The target is a protein with an ArsR-type helix-turn-helix domain, a fold common among bacterial transcriptional regulators. The site is mostly helical, drawing on stretches near both ends of the chain and mixing hydrophobic side chains with charged ones.

Target sequence: MKLDIEDYAKALKELGHPSRLKVYKRLAKAGREGLPVGTLQKELGIPGSTLSHHISALVSVGLVKQQREGRTLYCIPQFKRFDALIEFLCEECCADEPEDLQG

Starting binder, a 75-residue minibinder: SNEDEEYKERIEKNSKKLSRFARRLKRAIAENGAADIEAELDNIDFSNPSSEEDLIDLVVALAEIQEDILEAMNR

A model of the two together, with the target as the first chain:
């Protein structure tokens, strides 16, 4: 998926907010399964309304997806979107494959 | 599991991309004489990102430095 300049700028701006960065980093640590919103709230120690606002911002830029599994609402990091941010950040590059051997 | 191997490959691939990008930023800083921004870049540790959290910190730090360079060039 290819980002345009406004999508890139918005995603980096939202991710650069200290509280949202903490939220996203905790979800990234959890991996592809993500975390229940309640678990995330307890671990970060922030008010529910504040966490909900940060999660909504991350969802709006595609870095987080919310998915309900039964009674539990999960926040799941979107690694493909994050990879696209890295690609956009490196856009000036006609980077060739490194010459490192791959097994 | 295969998911663990995919995770490690992703971290390594992105780390190499970010390291290459950082080298280009250093070159651009040197060519434009932005010593204050060079110091910001020197504070970033690229030695061994081993987790997604490390990559996220690198991306945010590099994006801020890139913005600082663009602002300096517009002055």
């Amino acid at each position: 998926m290819k980002l345009d300049i406004e999508d890139y700028a918005k995603a980096l701006k939202e991710l650069g907010h200290p509280s949202r960065l903490k939220v996203y980093k905790r979800l990234a640590k959890a991996g592809r399964e993500g975390l229940p919103v309640g678990t995330l709230q307890k671990e970060l120690g922030i008010p529910g309304s504040t966490l909900s606002h940060h999660i909504s911002a991350l969802v709006s830029v595609g870095l987080v997806k919310q998915q309900r599994e039964g009674r539990t609402l999960y926040c799941i990091p979107q690694f493909k979107r994050f990879d696209a941010l890295i690609e956009f950040l490196c856009e000036e590059c006609c980077a060739d494959e490194p010459e490192d051997l791959q097994g | 599991s295969n998911e663990d191997e995919e995770y490690k490959e992703r971290i390594e691939k992105n780390s190499k991309k970010l390291s290459r990008f950082a080298r280009r930023l250093k070159r651009a800083i040197a060519e434009n004489g932005a010593a204050d921004i060079e110091a910001e870049l020197d504070n970033i540790d690229f030695s061994n990102p081993s987790s997604e959290e490390d990559l996220i910190d690198l991306v945010v730090a590099l994006a801020e430095i890139q913005e600082d360079i663009l602002e300096a060039m517009n002055r």

At the start, the binder's helix 1 lies along target D83, I86, E87 and C90, while its helix 3 reaches target L15, Y24, K25 and F82. Each variant makes several replacements in the running best and is compared with it. The structures and outcomes are all computed, and none is measured in a lab.

## Variant 1: positions 20, 56 and 59

With R20N, I56M and V59I, predicted binding is weaker. In the starting binder, R20 only grazes the target, but I56 rests against target L15, Y24, K25 and F82, and V59 against F82 and I86. Larger or longer side chains may crowd this patch, though the variant has no reliable pose to confirm that.

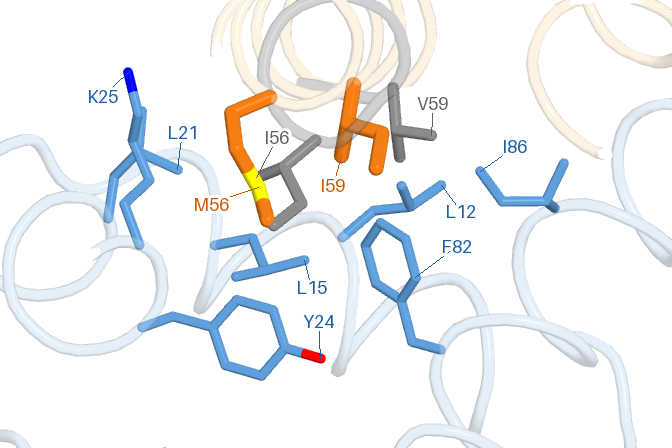
I56M and V59I near target L15, Y24, F82 and I86, with old side chains gray, new ones orange and target residues blue. The close-ups each come from a single predicted structure, whose polar contacts are dashed; only those that persist from model to model count as bonds in the text.

## Variant 2: positions 53 and 56

E53M and I56V are predicted to diminish binding. Binder E53 lies against target K25 and K29, so methionine removes a negative charge beside lysines, while valine trims the side chain facing Y24 and F82. Either could matter, but the new pose is too uncertain to read.

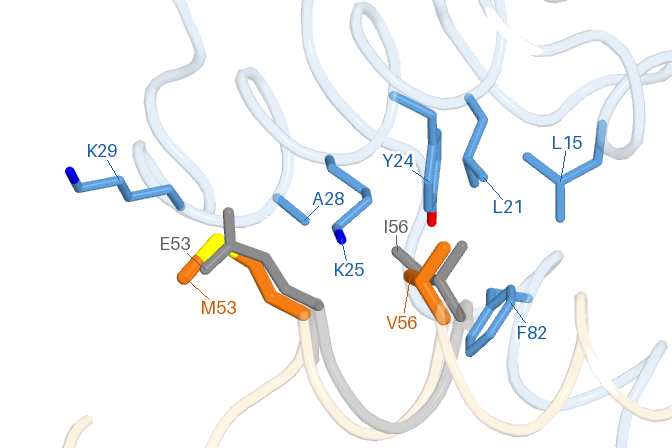
I56V and E53M with target Y24, K25, K29 and F82.

## Variant 3: positions 13 and 52

After K13R and E52M, the modelled interaction gets stronger. Binder K13 has no lasting contact, whereas arginine forms a salt bridge with target D83. Methionine at 52 gives up the glutamate's contact with target A28 but keeps F79 and F82, whose rings plausibly prefer an uncharged neighbour. Binder A63 loses touch with target L12. Both replacements enter the running best.

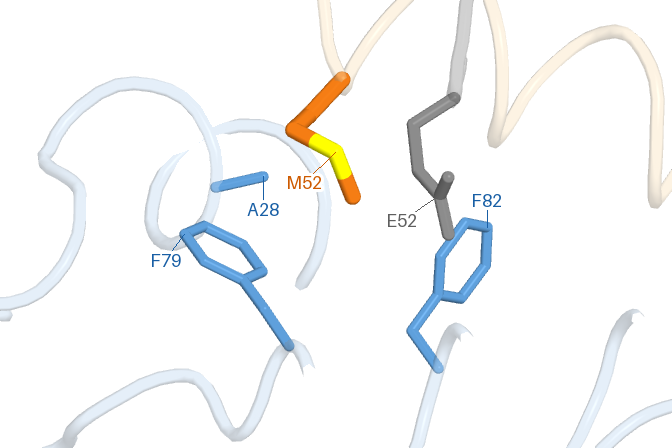
E52M beside target A28, F79 and F82.

## Variant 4: positions 18, 21 and 66

L18I, F21V and Q66N give weaker predicted binding. Binder position 18 still meets target I86, and valine at 21 touches C90 as well as the phenylalanine's partner, L89. Asparagine at 66 loses a faint contact with target L89. These small shifts do not clearly explain the decline, although the β-branched isoleucine and valine generally favor helices less.

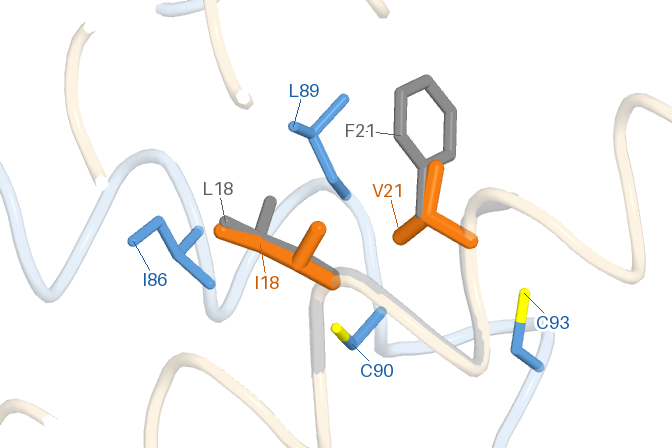
F21V and L18I near target I86, L89 and C90, with the old binder laid onto the new pose.

## Variant 5: positions 10 and 18

For R10Y with L18W, predicted binding is much weaker. Binder R10 lies on target F79 and makes a salt bridge with D83, which tyrosine cannot form. Tryptophan may also be too bulky where binder L18 meets target I86. No dependable pose emerges, so both explanations are inferences.

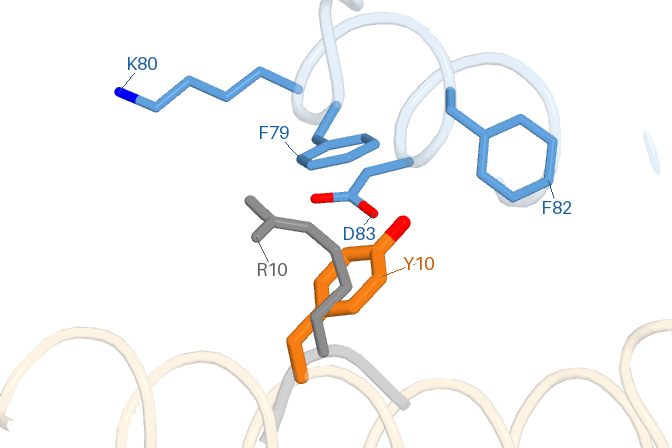
R10Y near target F79 and D83, with the variant laid onto the earlier design's pose.

## Variant 6: positions 18, 27 and 55

L18K, R27Q and L55Q are predicted to diminish binding sharply. Polar side chains replace the binder leucines that cover target I86 and F82, and glutamine at 27 cannot keep the arginine's salt bridge with target E97. Poorer hydrophobic packing is a likely cost, though the model cannot place this binder with confidence.

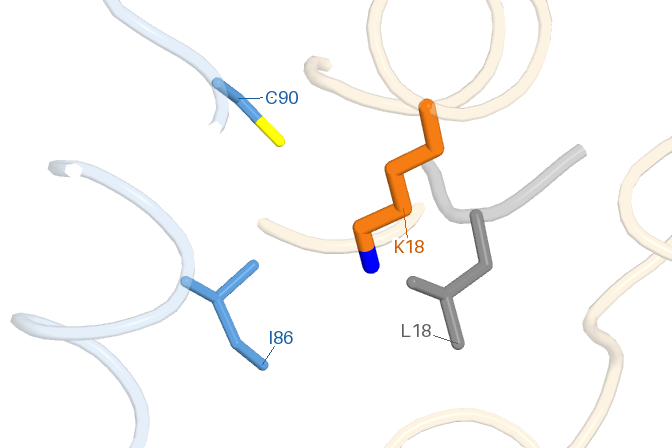
L18K beside target I86 and C90.

## Variant 7: positions 3 and 53

With E3P and E53L, the modelled interaction gets weaker. Proline still touches target R32 but lacks the glutamate's salt bridge. Leucine stays against target K25 and K29 without offering an opposite charge. Binder K17 also stops packing on target C90, and binder D57 on target K25. Poorer charge matching could explain the result.

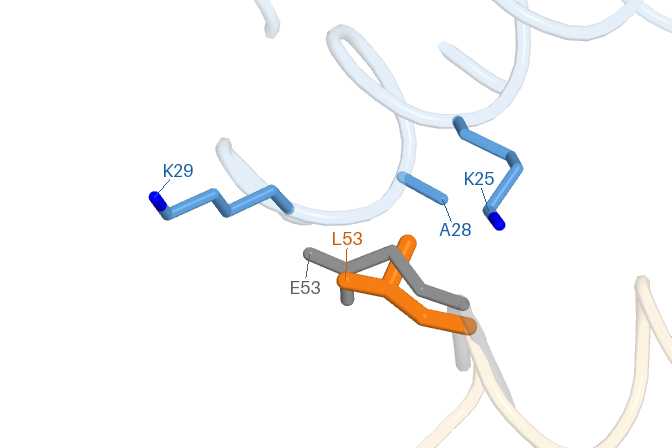
E53L with target K25, A28 and K29.

## Variant 8: positions 53 and 55

Pairing E53L with L55M makes predicted binding far weaker, and no trustworthy pose remains. The binder again loses its acid beside target K25 and K29, and a more flexible side chain replaces the leucine on target F82. The steeper drop than in variant 7 casts suspicion on L55M, although that variant also carries E3P.

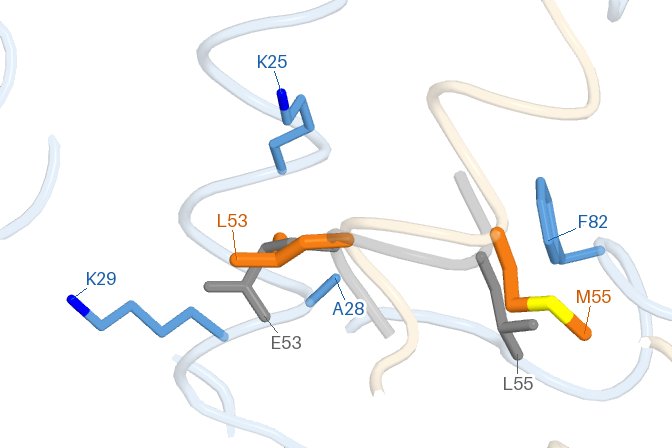
E53L and L55M near target K25, K29 and F82.

## Variant 9: positions 13 and 24

Predicted binding under R13F and R24K is weaker. Phenylalanine gives up the salt bridge to target D83 and finds no stable partner. Binder position 24 merely trades a light touch on target C94 for one on C90, while binder L55 gains contact with target I86. The missing salt bridge is the likeliest cause.

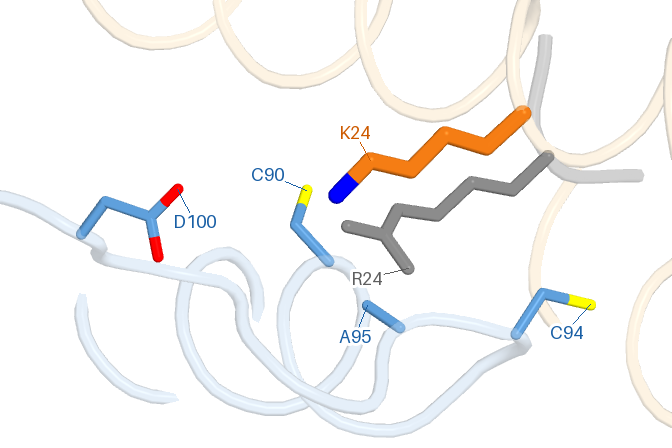
R24K near target C90 and C94.

## Variant 10: positions 56 and 66

I56V with Q66M is predicted to diminish binding. Valine keeps the isoleucine's partners, target Y24, K25 and F82, and methionine settles on target L89, which glutamine only brushes. The contacts alone do not explain the loss. Since I56V also appears in variant 2, the smaller side chain may fill this spot less well.

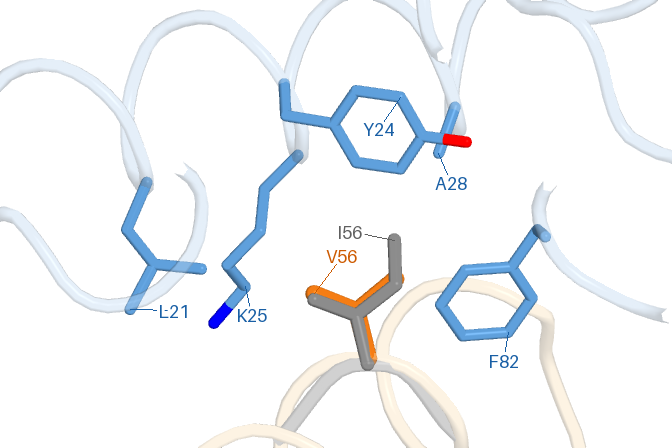
I56V among target Y24, K25 and F82.

## Variant 11: positions 14 and 57

When N14Y and D57Y are combined, the modelled interaction gets much weaker. Binder N14 hydrogen-bonds to target D83 and touches I86, while binder D57 forms a salt bridge with target K25. Bulky rings probably disrupt these short polar links, but the resulting pose is too doubtful to tell.

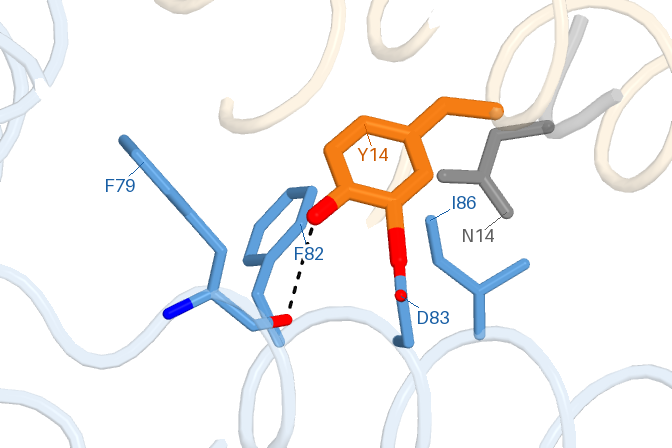
N14Y near target D83 and I86.

## Variant 12: positions 31, 55 and 66

E31K, L55I and Q66K are predicted to boost binding. Binder position 31, previously without a regular partner, now forms a salt bridge with target E97. Isoleucine at 55 keeps the contact with target F82. Lysine at 66 goes beyond glutamine's light touch, hydrogen-bonding to the backbone of target L89 and lying against E92 and C93. Binder K17 loses contact with target C90.

Positive charge seems to suit this acidic end of the target, though no single replacement can take the credit. All three join the running best.

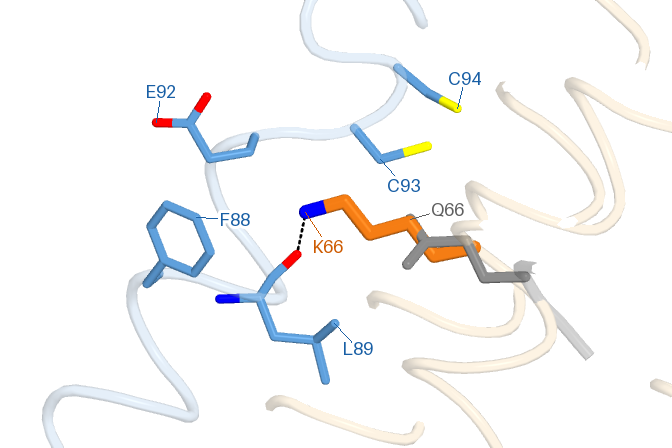
Q66K beside target L89, E92 and C93.

## Variant 13: positions 17 and 31

K17I and K31R leave predicted binding weaker. Isoleucine exchanges a salt bridge with target E87 for packing on I86 and C90. Arginine at 31, despite keeping the charge, does not hold the bridge to target E97. The added hydrophobic contact apparently fails to make up for the lost charge pairs.

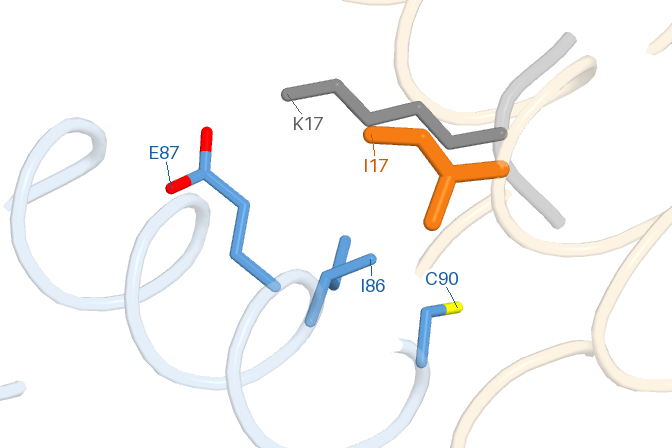
K17I with target I86, E87 and C90.

## Variant 14: positions 24, 27 and 28

With R24I, R27K and A28K, predicted binding is essentially unchanged. Binder position 24 swaps hydrogen bonds to the backbone of target C90 and C93 for packing on C94 and E97. The new lysines replace faint contacts: K27 pairs with target E97, and K28 rests on target C93. Binder K66 also gains a salt bridge with target E92. Gains and losses may cancel, and the running best stays as it is.

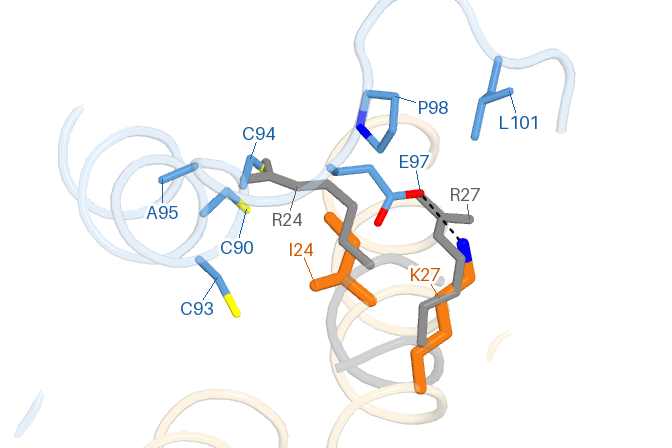
R24I and R27K near target C90, C93, C94 and E97.

## Variant 15: positions 6 and 63

E6F and A63K are predicted to diminish binding greatly. Phenylalanine loses the glutamate's slight contact with target R32. Binder A63 is back against target L12 in the running best, and lysine keeps that contact while adding bulk and charge. Elsewhere, binder Y7 gains target F79, but binder R13 loses its bridge to target D83 and binder K66 its hydrogen bond to target L89. The lysine may be nudging the helices out of position.

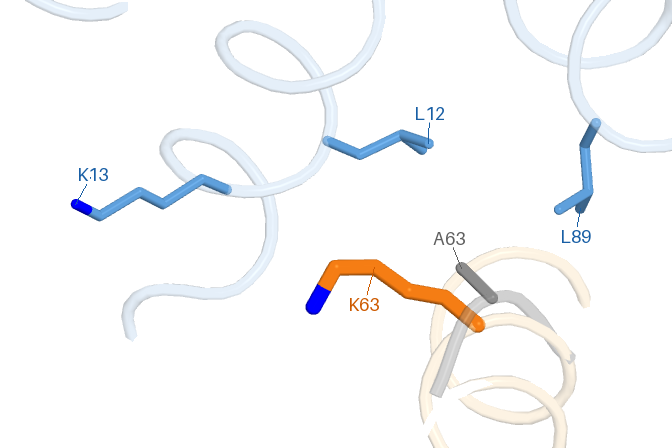
A63K near target L12, K13 and L89.

## Variant 16: positions 49 and 69

Following P49I and I69V, predicted binding is stronger. Neither binder position, 49 in a loop or 69 in helix 3, contacts the target consistently before or after. Any benefit is presumably indirect, perhaps through the binder's own shape. Both replacements are kept.

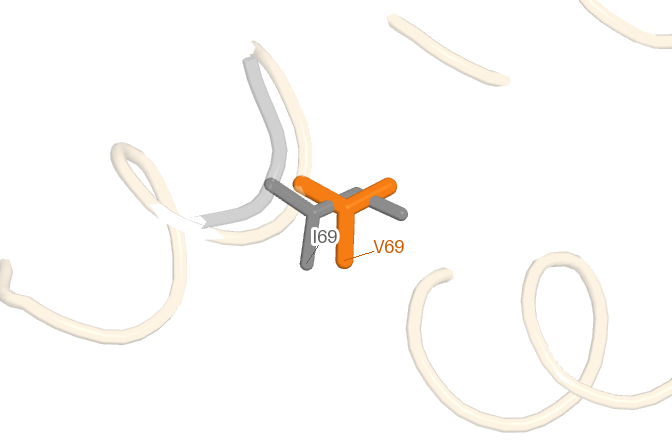
I69V, with no target residue close enough to be drawn.

## The final design and what the target favors

Variant 16 is the overall best, carrying K13R, E31K, P49I, E52M, L55I, Q66K and I69V. Its predicted binding is far stronger than the starting binder's, and its interface is modelled with confidence.

Final binder: SNEDEEYKERIERNSKKLSRFARRLKRAIAKNGAADIEAELDNIDFSNISSMEDIIDLVVALAEIKEDVLEAMNR

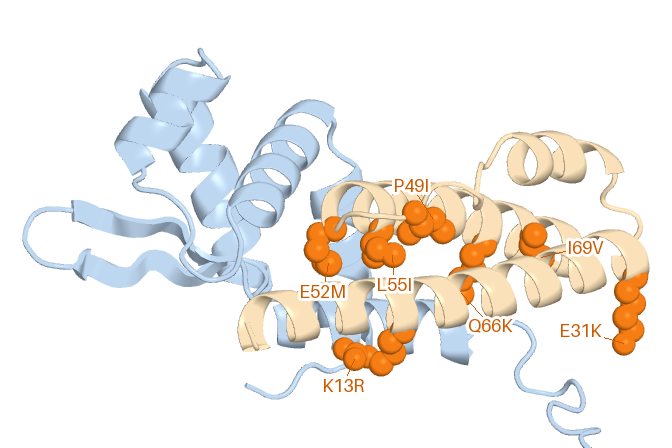
The whole final complex, with the target pale blue, the binder pale orange and side chains that differ from the start as orange spheres.

The predictions favor a closely fitted hydrophobic centre. Binder M52, I55, I56 and V59 gather around target F82, L18 covers target I86, F21 meets target L89 and C90, and V60 and A63 face target L15 and L12. Medium aliphatic side chains suit most of these positions, with an aromatic ring at 21 and a small residue at 63.

Around that centre, they favor matched charges and hydrogen bonds. Binder R10, R13 and N14 engage target D83, while binder K17, K31 and K66 pair with target E87, E97 and E92. Acidic binder residues answer the basic patches, with E53 and D57 by target K25 and E3 by target R32.

Because replacements always come in groups, the cautions are tentative. The predictions argue against resizing binder I56, replacing L18, putting glutamine or methionine at 55, or placing lysine at 63. Above all, they discourage trading the binder's salt bridges and short polar contacts for hydrophobic or aromatic side chains.